The target was a DUF4326 domain-containing protein from Pseudomonadota.

Target sequence: MPVRVQLRRSRGWRMPPDTVKVDRSTRWGNPFPAASAAARAEAVARFRAFVAAPGQADLREAIRRELRGRNLACWCPLDGPCHADELLRIANA

Starting antibody Fv, numbered sequentially along each chain: VH: QVQLVQSGAEVKKPGASVKVSCKAFGYTLTDLMIHWVRQAPGQGLEWVGWIIPEFDISRYAQKFQGRVTMTRDTSISTAYMELSRLRSDDTAVYYCARSTSWFLWNKLDYWGQGTMVTVSS VL: DIQMTQSPSSVSASVGDRVTIACQASQSVREEVNWYQQRPGKAPQLLIYKASTRQSGVPSRFSGSGSGTDFTLTINSLQPEDFATYYCQQSHGMIVTFGGGTKLEIK

A model of the two together, with the target as the first chain:
């Protein structure tokens, strides 16, 4: 089962195999800003609504095509909300 | 037929601000993204930023952070770009352009006619 | 940020010639490059997206190829209306960068 991975800057950390970055440096990033950790849950809820919108069928198809079976890496703490959870759900449904 | 129509040319002094408008025809403004791209005389294309009109969120190129604001008024199908603290090297044609795939491909399929902004003392 | 380097900066050619324009990304952008044509005094127009897909209405003499970091636009059998400036653009991230442009001039 593909999982979320937390990106790290620590010495010796390496991205696992079969892992794709989905942070804001990539097209898979959450476009909704979160000015604080407290705002992150709202930004993730907005991302979920955005990706589910009727006009985003091409985006959902691209998620299925390119992210299926891949671990998704972002800076978000693993015990908190992240848009990567929505990407995993769509890609592997 | 999709069309983006921009406001007219502007002449400004250094230190002033300019606000350029981009009115959308032939589609619903909130369905797609709007990008702003500029071109100094004799130079190449330079991306300024994008706005997602439905959610009123924007992202700007690093060099414009703090000087540019992108907004919209959905009731009149119009996007805006405001650039403050103008300098002579901001002299350029400013284009708005539509993205058809949100950020999936960032392909700019329809462009406005451009707005010349001249900054001179 | 991903830099896009175009070459050559200009090229002179005759009607009927074949021209190839190159674009190189500073890191892999997979197949996520778009190409634009800008005629003098006009706004740019989309030619190619996702490296090789022609936009609707673009003549088949325009073709794009490449993946990773190296991309090309090829114009077969140049026509008079093809003398313009061409730009590549990466579409990999949420921000956009353009190449510096290639001016195609009549010989």
């Amino acid at each position: 089962m593909p999982v979320r991975v937390q990106l790290r800057r620590s010495r010796g950390w390496r991205m696992p195999p079969d892992t794709v970055k989905v942070d804001r440096s990539t097209r898979w990033g959450n476009p909704f800003p979160a000015a604080s950790a407290a705002a992150r849950a709202e930004a993730v809820a907005r991302f979920r609504a955005f990706v589910a919108a009727p006009g985003q069928a091409d985006l959902r198809e691209a998620i299925r095509r390119e992210l299926r079976g891949r671990n998704l890496a972002c800076w978000c703490p693993l015990d908190g909300p992240c848009h990567a959870d929505e990407l995993l759900r769509i890609a592997n449904a | 037929q999709v069309q983006l129509v921009q406001s007219g040319a502007e002449v400004k002094k250094p230190g002033a601000s300019v606000k350029v408008s981009c009115k959308a025809f032939g589609y619903t403004l909130t369905d797609l993204m709007i990008h702003w791209v500029r071109q100094a005389p004799g130079q190449g294309l330079e991306w300024v930023g994008w706005i997602i009109p439905e959610f009123d969120i924007s992202r700007y190129a690093q060099k414009f952070q703090g000087r540019v604001t992108m907004t919209r008024d959905t009731s009149i199908s119009t996007a805006y770009m405001e650039l403050s603290r103008l300098r002579s090297d901001d002299t350029a044609v400013y284009y708005c352009a539509r993205s058809t795939s949100w950020f999936l491909w960032n392909k700019l399929d329809y462009w406005g006619q451009g707005t010349m902004v001249t900054v001179s003392s | 940020d991903i830099q896009m380097t175009q070459s050559p900066s200009s090229v002179s050619a005759s009607v009927g010639d074949r021209v190839t324009i190159a674009c190189q990304a500073s890191q892999s952008v997979r197949e996520e490059v778009n190409w634009y044509q800008q005629r003098p005094g006009k706004a740019p127009q989309l030619l190619i997206y996702k490296a090789s897909t022609r936009q609707s209405g673009v003549p088949s003499r325009f073709s794009g190829s490449g993946s990773g970091t190296d991309f090309t636009l090829t114009i077969n059998s140049l026509q008079p209306e093809d003398f313009a400036t061409y730009y590549c653009q990466q579409s990999h991230g949420m921000i956009v960068t353009f190449g510096g442009g290639t001016k195609l001039e009549i010989k």

All structures and binding effects described here were predicted by computation, not measured in a laboratory.

## Heavy I57V and light H92E

Heavy I57V in CDR-H2 and light H92E in CDR-L3 were together predicted to boost binding, and this variant became the current lead. The shorter valine still lay against target F32 but no longer reached P31. The glutamate kept the main-chain hydrogen bond to target R27 and added a salt bridge with it. That charge pairing was a plausible source of the gain, although neither mutation was tested alone.

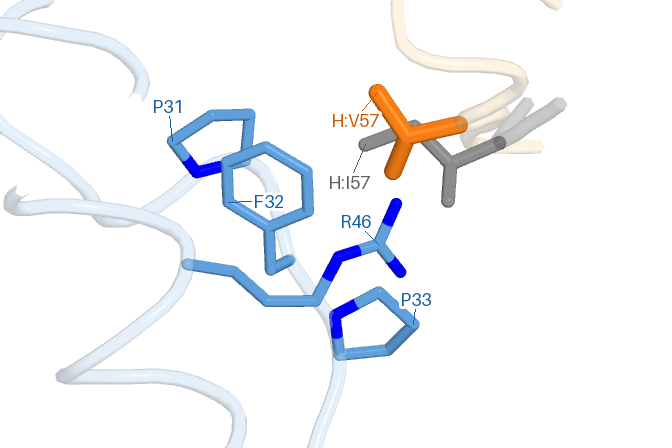
Heavy I57V beside target P31, F32, P33 and R46, with the old side chain gray, the new one orange and target residues blue. Only one of the repeated predictions is pictured each time, with dashes for its possible hydrogen bonds; only those that persist from model to model count as bonds in the text.

## Light M94Q

With light M94Q in CDR-L3, the modelled interface improved, and the mutation was carried forward. Methionine had rested on target loop residues R24, G29, N30 and P31, with a main-chain hydrogen bond to R24. Glutamine traded these for a hydrogen bond to the target G29 backbone, while heavy R59 shifted its hydrogen bonding from the backbone of target N30 and P31 to that of R24. The loop apparently rewarded polar partners for its main chain more than nonpolar cover.

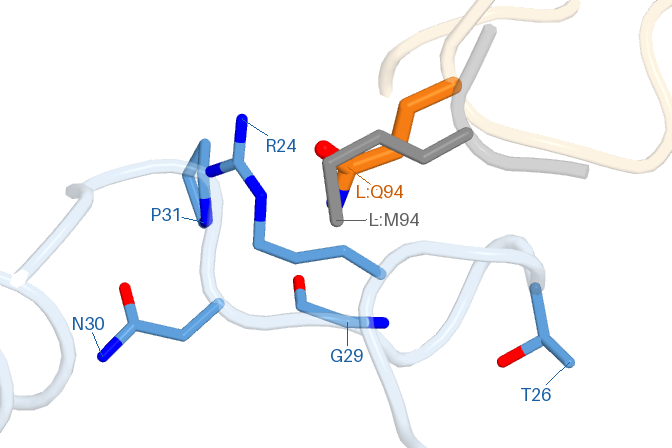
Light M94Q with target R24, T26, G29, N30 and P31.

## Light R30K

Light R30K in CDR-L1 was predicted to diminish binding and was dropped. Arginine had formed a salt bridge with E66 on a target helix, despite sitting near the like-charged target R27. Lysine made no lasting contact. Positive charge alone seemed insufficient, perhaps because the bridge needed arginine's reach and broad guanidinium group.

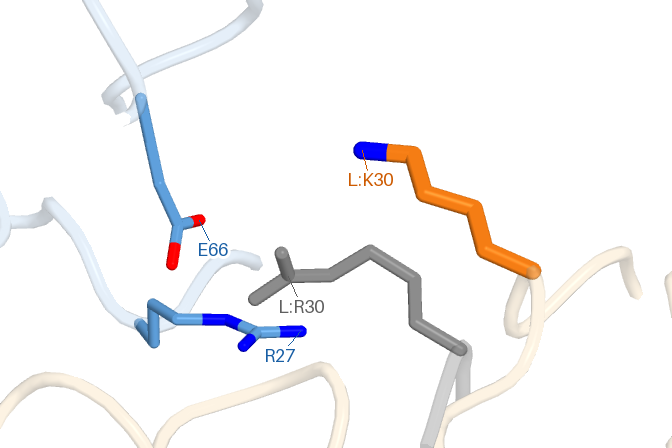
Light R30K with target R27 and E66.

## Light R30D and Q94D

The modelled interface deteriorated sharply with light R30D plus light Q94D, so neither was kept. Light D30 lost the bridge to target E66 and only grazed R27. Light D94 gained a salt bridge with target R24 but gave up the G29 hydrogen bond, and heavy R59 let go of the target R24 backbone. The new charge pair evidently could not offset the combined losses.

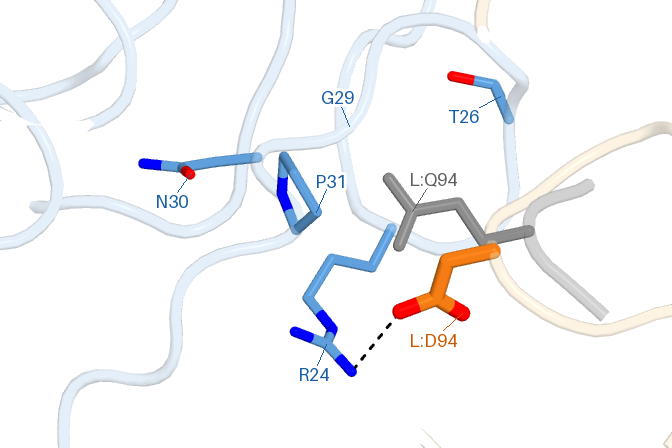
Light Q94D with target R24, T26, G29, N30 and P31.

## Heavy D31N

Heavy D31N in CDR-H1 was predicted to be tolerated, with no clear gain, and the current lead stayed as it was. Aspartate had made no persistent contact, and asparagine merely brushed target Q56. The charge probably mattered little at this peripheral position.

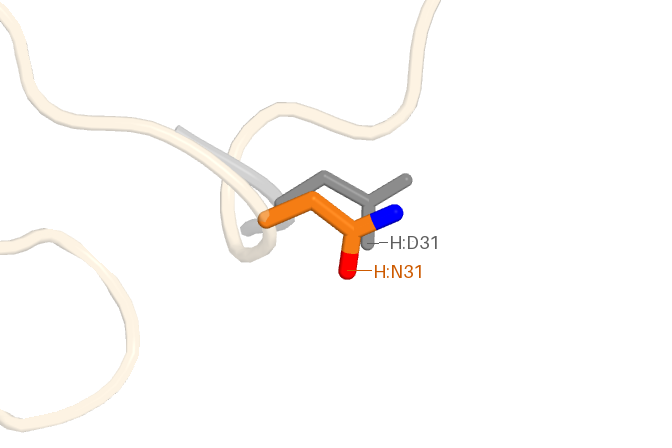
Heavy D31N, with no target residue near enough to be drawn.

## Heavy F103W and light Q94W

Combining heavy F103W in CDR-H3 with light Q94W was predicted to be very damaging, and the variant was set aside. Heavy W103 retained phenylalanine's contacts with target R27, W28 and A62 but lost L59. Light W94 made a main-chain hydrogen bond with target R24, while the bond to target G29 and that from heavy R59 to target R24 disappeared. Either indole may have been too bulky; their effects could not be separated.

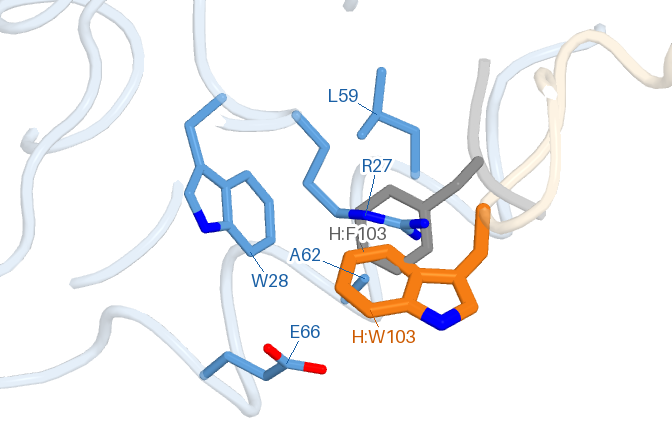
Heavy F103W with target R27, W28, L59, A62 and E66.

## Light S91E

Light S91E in CDR-L3 was predicted to diminish binding and was not adopted. Serine had no stable target contact in the current lead, and glutamate only skimmed target R27 without forming a salt bridge. The contacts did not explain the loss, though an unpaired charge near light E32 and E92 could have been costly.

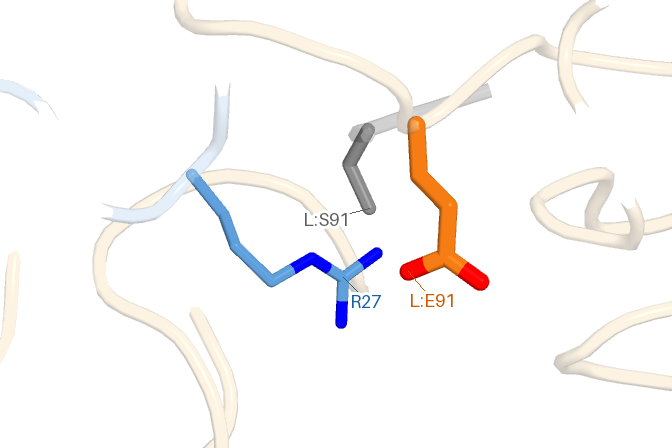
Light S91E with target R27.

## Light R30L

With light R30L, the modelled interface deteriorated, and arginine was retained. Leucine could not pair with target E66 and scarcely reached R27, and heavy R59 lost its hydrogen bond to target R24. Heavy L104 gained packing against target R27, W28 and L59, but this apparently did not replace the polar interactions.

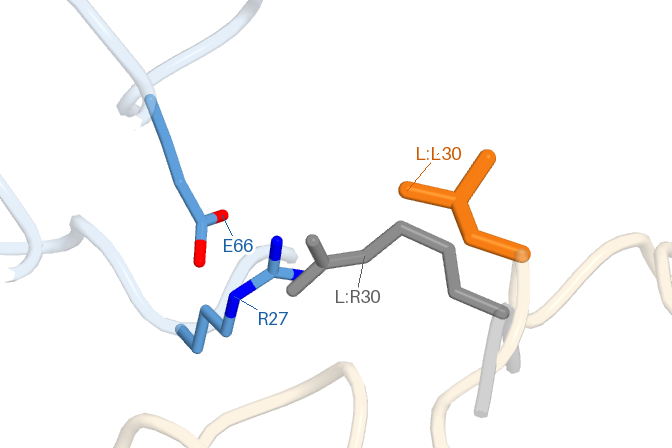
Light R30L with target R27 and E66.

## Heavy F55K

Heavy F55K in CDR-H2 was predicted to be severely damaging and was discarded. Phenylalanine had nestled against target F32, A49 and F50, with its backbone hydrogen-bonded to target R46. The lysine variant could not be placed reliably on the target, so its contacts were unknown. Most likely, this hydrophobic patch could not accommodate a charge in place of the ring.

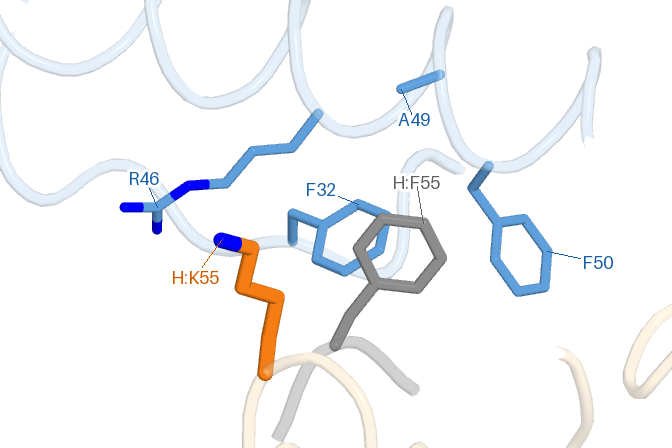
Heavy F55K with target F32, R46, A49 and F50.

## Heavy F103H and light R30Q

Together, heavy F103H and light R30Q were predicted to diminish binding, leaving the current lead unchanged. The smaller, more polar histidine held on to target L59 but lost R27, W28 and A62. Glutamine gave up the target E66 bridge and found no regular partner. Either loss could have accounted for the result.

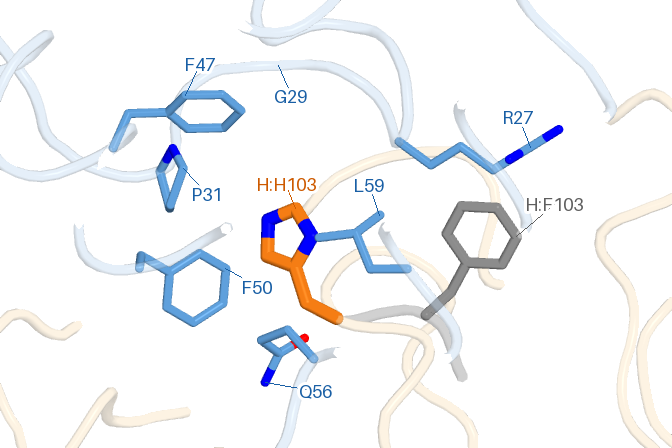
Heavy F103H with target R27, G29, P31, F47, F50, Q56 and L59.

## Light R30G and Q94M

Light R30G, paired with the reversion light Q94M, was predicted to be damaging, and both were dropped. Glycine left no side chain to reach target E66. Methionine again covered target R24, G29, N30 and P31, but the G29 hydrogen bond was gone, as was the one from heavy R59 to target R24. Earlier variants suggested that both mutations contributed.

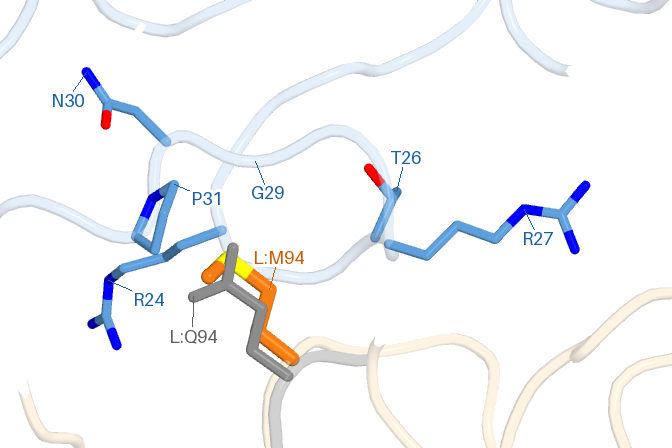
Light Q94M with target R24, T26, R27, G29, N30 and P31.

## Light Q94Y

On its own, light Q94Y made the modelled interface deteriorate markedly, so glutamine stayed. Tyrosine leaned on target R24 and G29 without hydrogen-bonding to the G29 backbone. Heavy R59 also lost its bond to target R24, and heavy F55 and F103 lost contact with target A49 and A62, respectively. A large ring here may have disturbed the seating of the whole Fv.

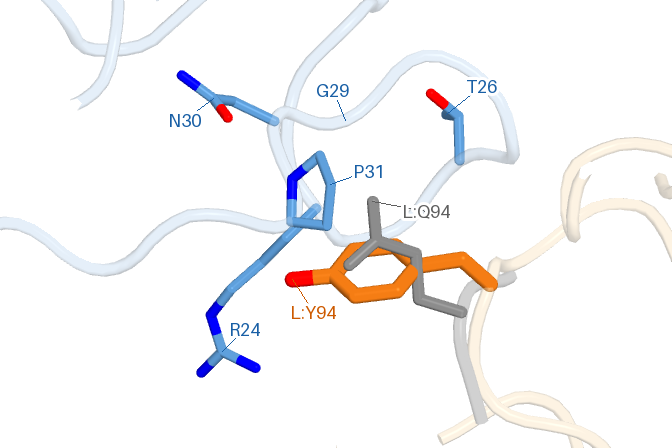
Light Q94Y with target R24, T26, G29, N30 and P31.

## Light R30D

Light R30D alone was predicted to diminish binding and was not kept. Aspartate did form a salt bridge with target R27, but the E66 bridge was lost, light E32 ended up near that like-charged target glutamate, and heavy R59 released the target R24 backbone. Target E66 thus seemed the more valuable partner. The milder penalty compared with the double aspartate variant implied that light Q94D had added harm there.

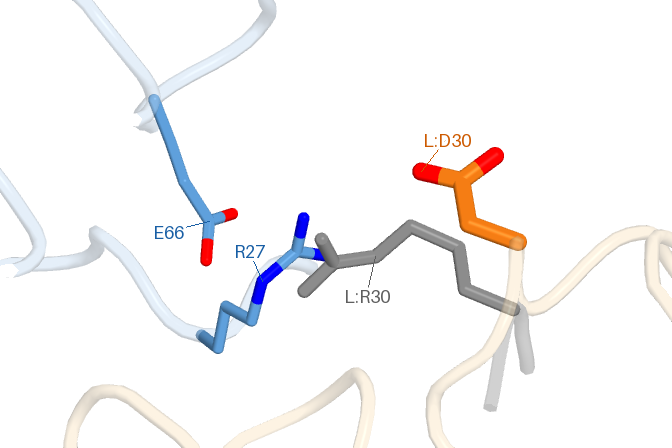
Light R30D with target R27 and E66.

## Heavy I52L and R59K

The conservative CDR-H2 pair heavy I52L and R59K was predicted to be damaging, and the current lead stood. Leucine touched target P31 and F50, just as isoleucine had. Lysine lost the hydrogen bond to the target R24 backbone while remaining near that residue's positive charge. This pointed toward heavy R59K, although no variant isolated it.

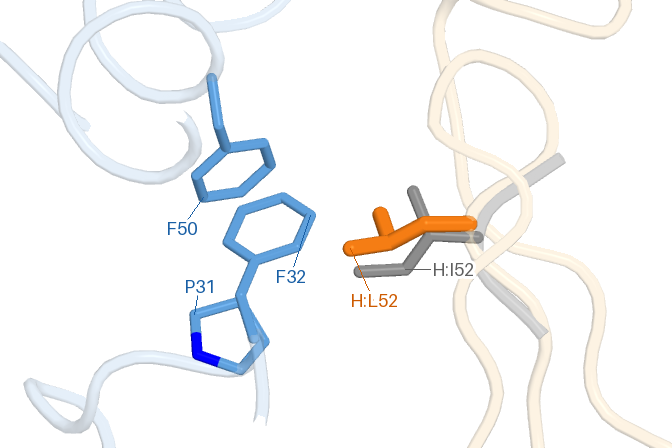
Heavy I52L with target P31, F32 and F50.

## Heavy W102S

Heavy W102S in CDR-H3 was predicted to be advantageous and joined the current lead. Serine contacted target D58, as tryptophan had, so the differences lay elsewhere. Heavy F103 left target A62 and gained P31 and F50, while heavy F55 extended its packing to target A53. Removing the bulky indole probably let both phenylalanines settle onto the hydrophobic patch.

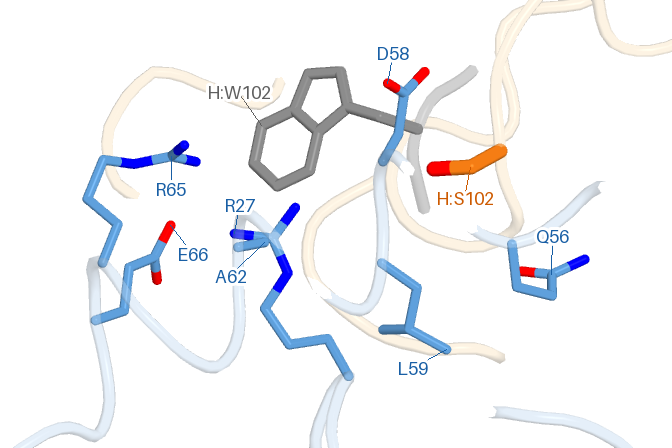
Heavy W102S with target R27, Q56, D58, L59, A62, R65 and E66.

## What the predictions favored

The best design carried heavy I57V and W102S with light H92E and M94Q, and its modelled interface was greatly improved over the start.

Final sequence: VH: QVQLVQSGAEVKKPGASVKVSCKAFGYTLTDLMIHWVRQAPGQGLEWVGWIIPEFDVSRYAQKFQGRVTMTRDTSISTAYMELSRLRSDDTAVYYCARSTSSFLWNKLDYWGQGTMVTVSS VL: DIQMTQSPSSVSASVGDRVTIACQASQSVREEVNWYQQRPGKAPQLLIYKASTRQSGVPSRFSGSGSGTDFTLTINSLQPEDFATYYCQQSEGQIVTFGGGTKLEIK

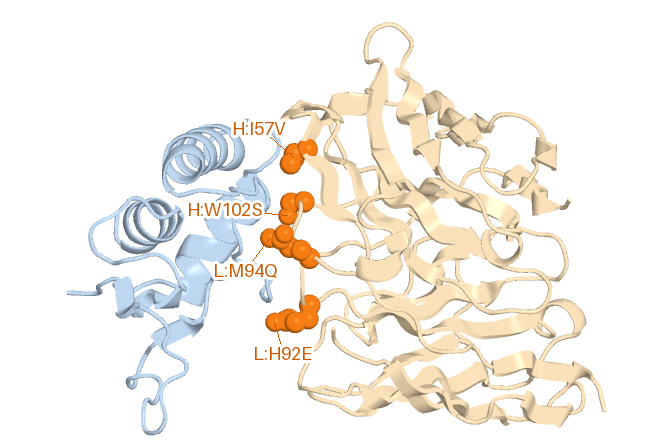
The final complex, with the target pale blue, the binder pale orange and side chains that differ from the start as orange spheres.

The predictions favored nonpolar heavy-chain residues over the patch around target P31, F32 and F50. The ring of heavy F55 had the clearest support, accompanied by heavy I52, V57 and F103, positions that were only varied in double mutants. At heavy 102, a small serine was preferred to tryptophan.

The polar side appeared to need specific geometry: arginine at light 30 to reach target E66, glutamine at light 94 for the target G29 backbone, and probably arginine at heavy 59 for the target R24 backbone. Light E32 and E92 supplied acidic partners for target R27.

The predictions argued against lysine in the hydrophobic patch, aromatic bulk at light 94, another acid at light 91, and every tested replacement of light R30. New salt bridges or extra packing did not pay when they cost the bridge to target E66 or the hydrogen bond to target G29.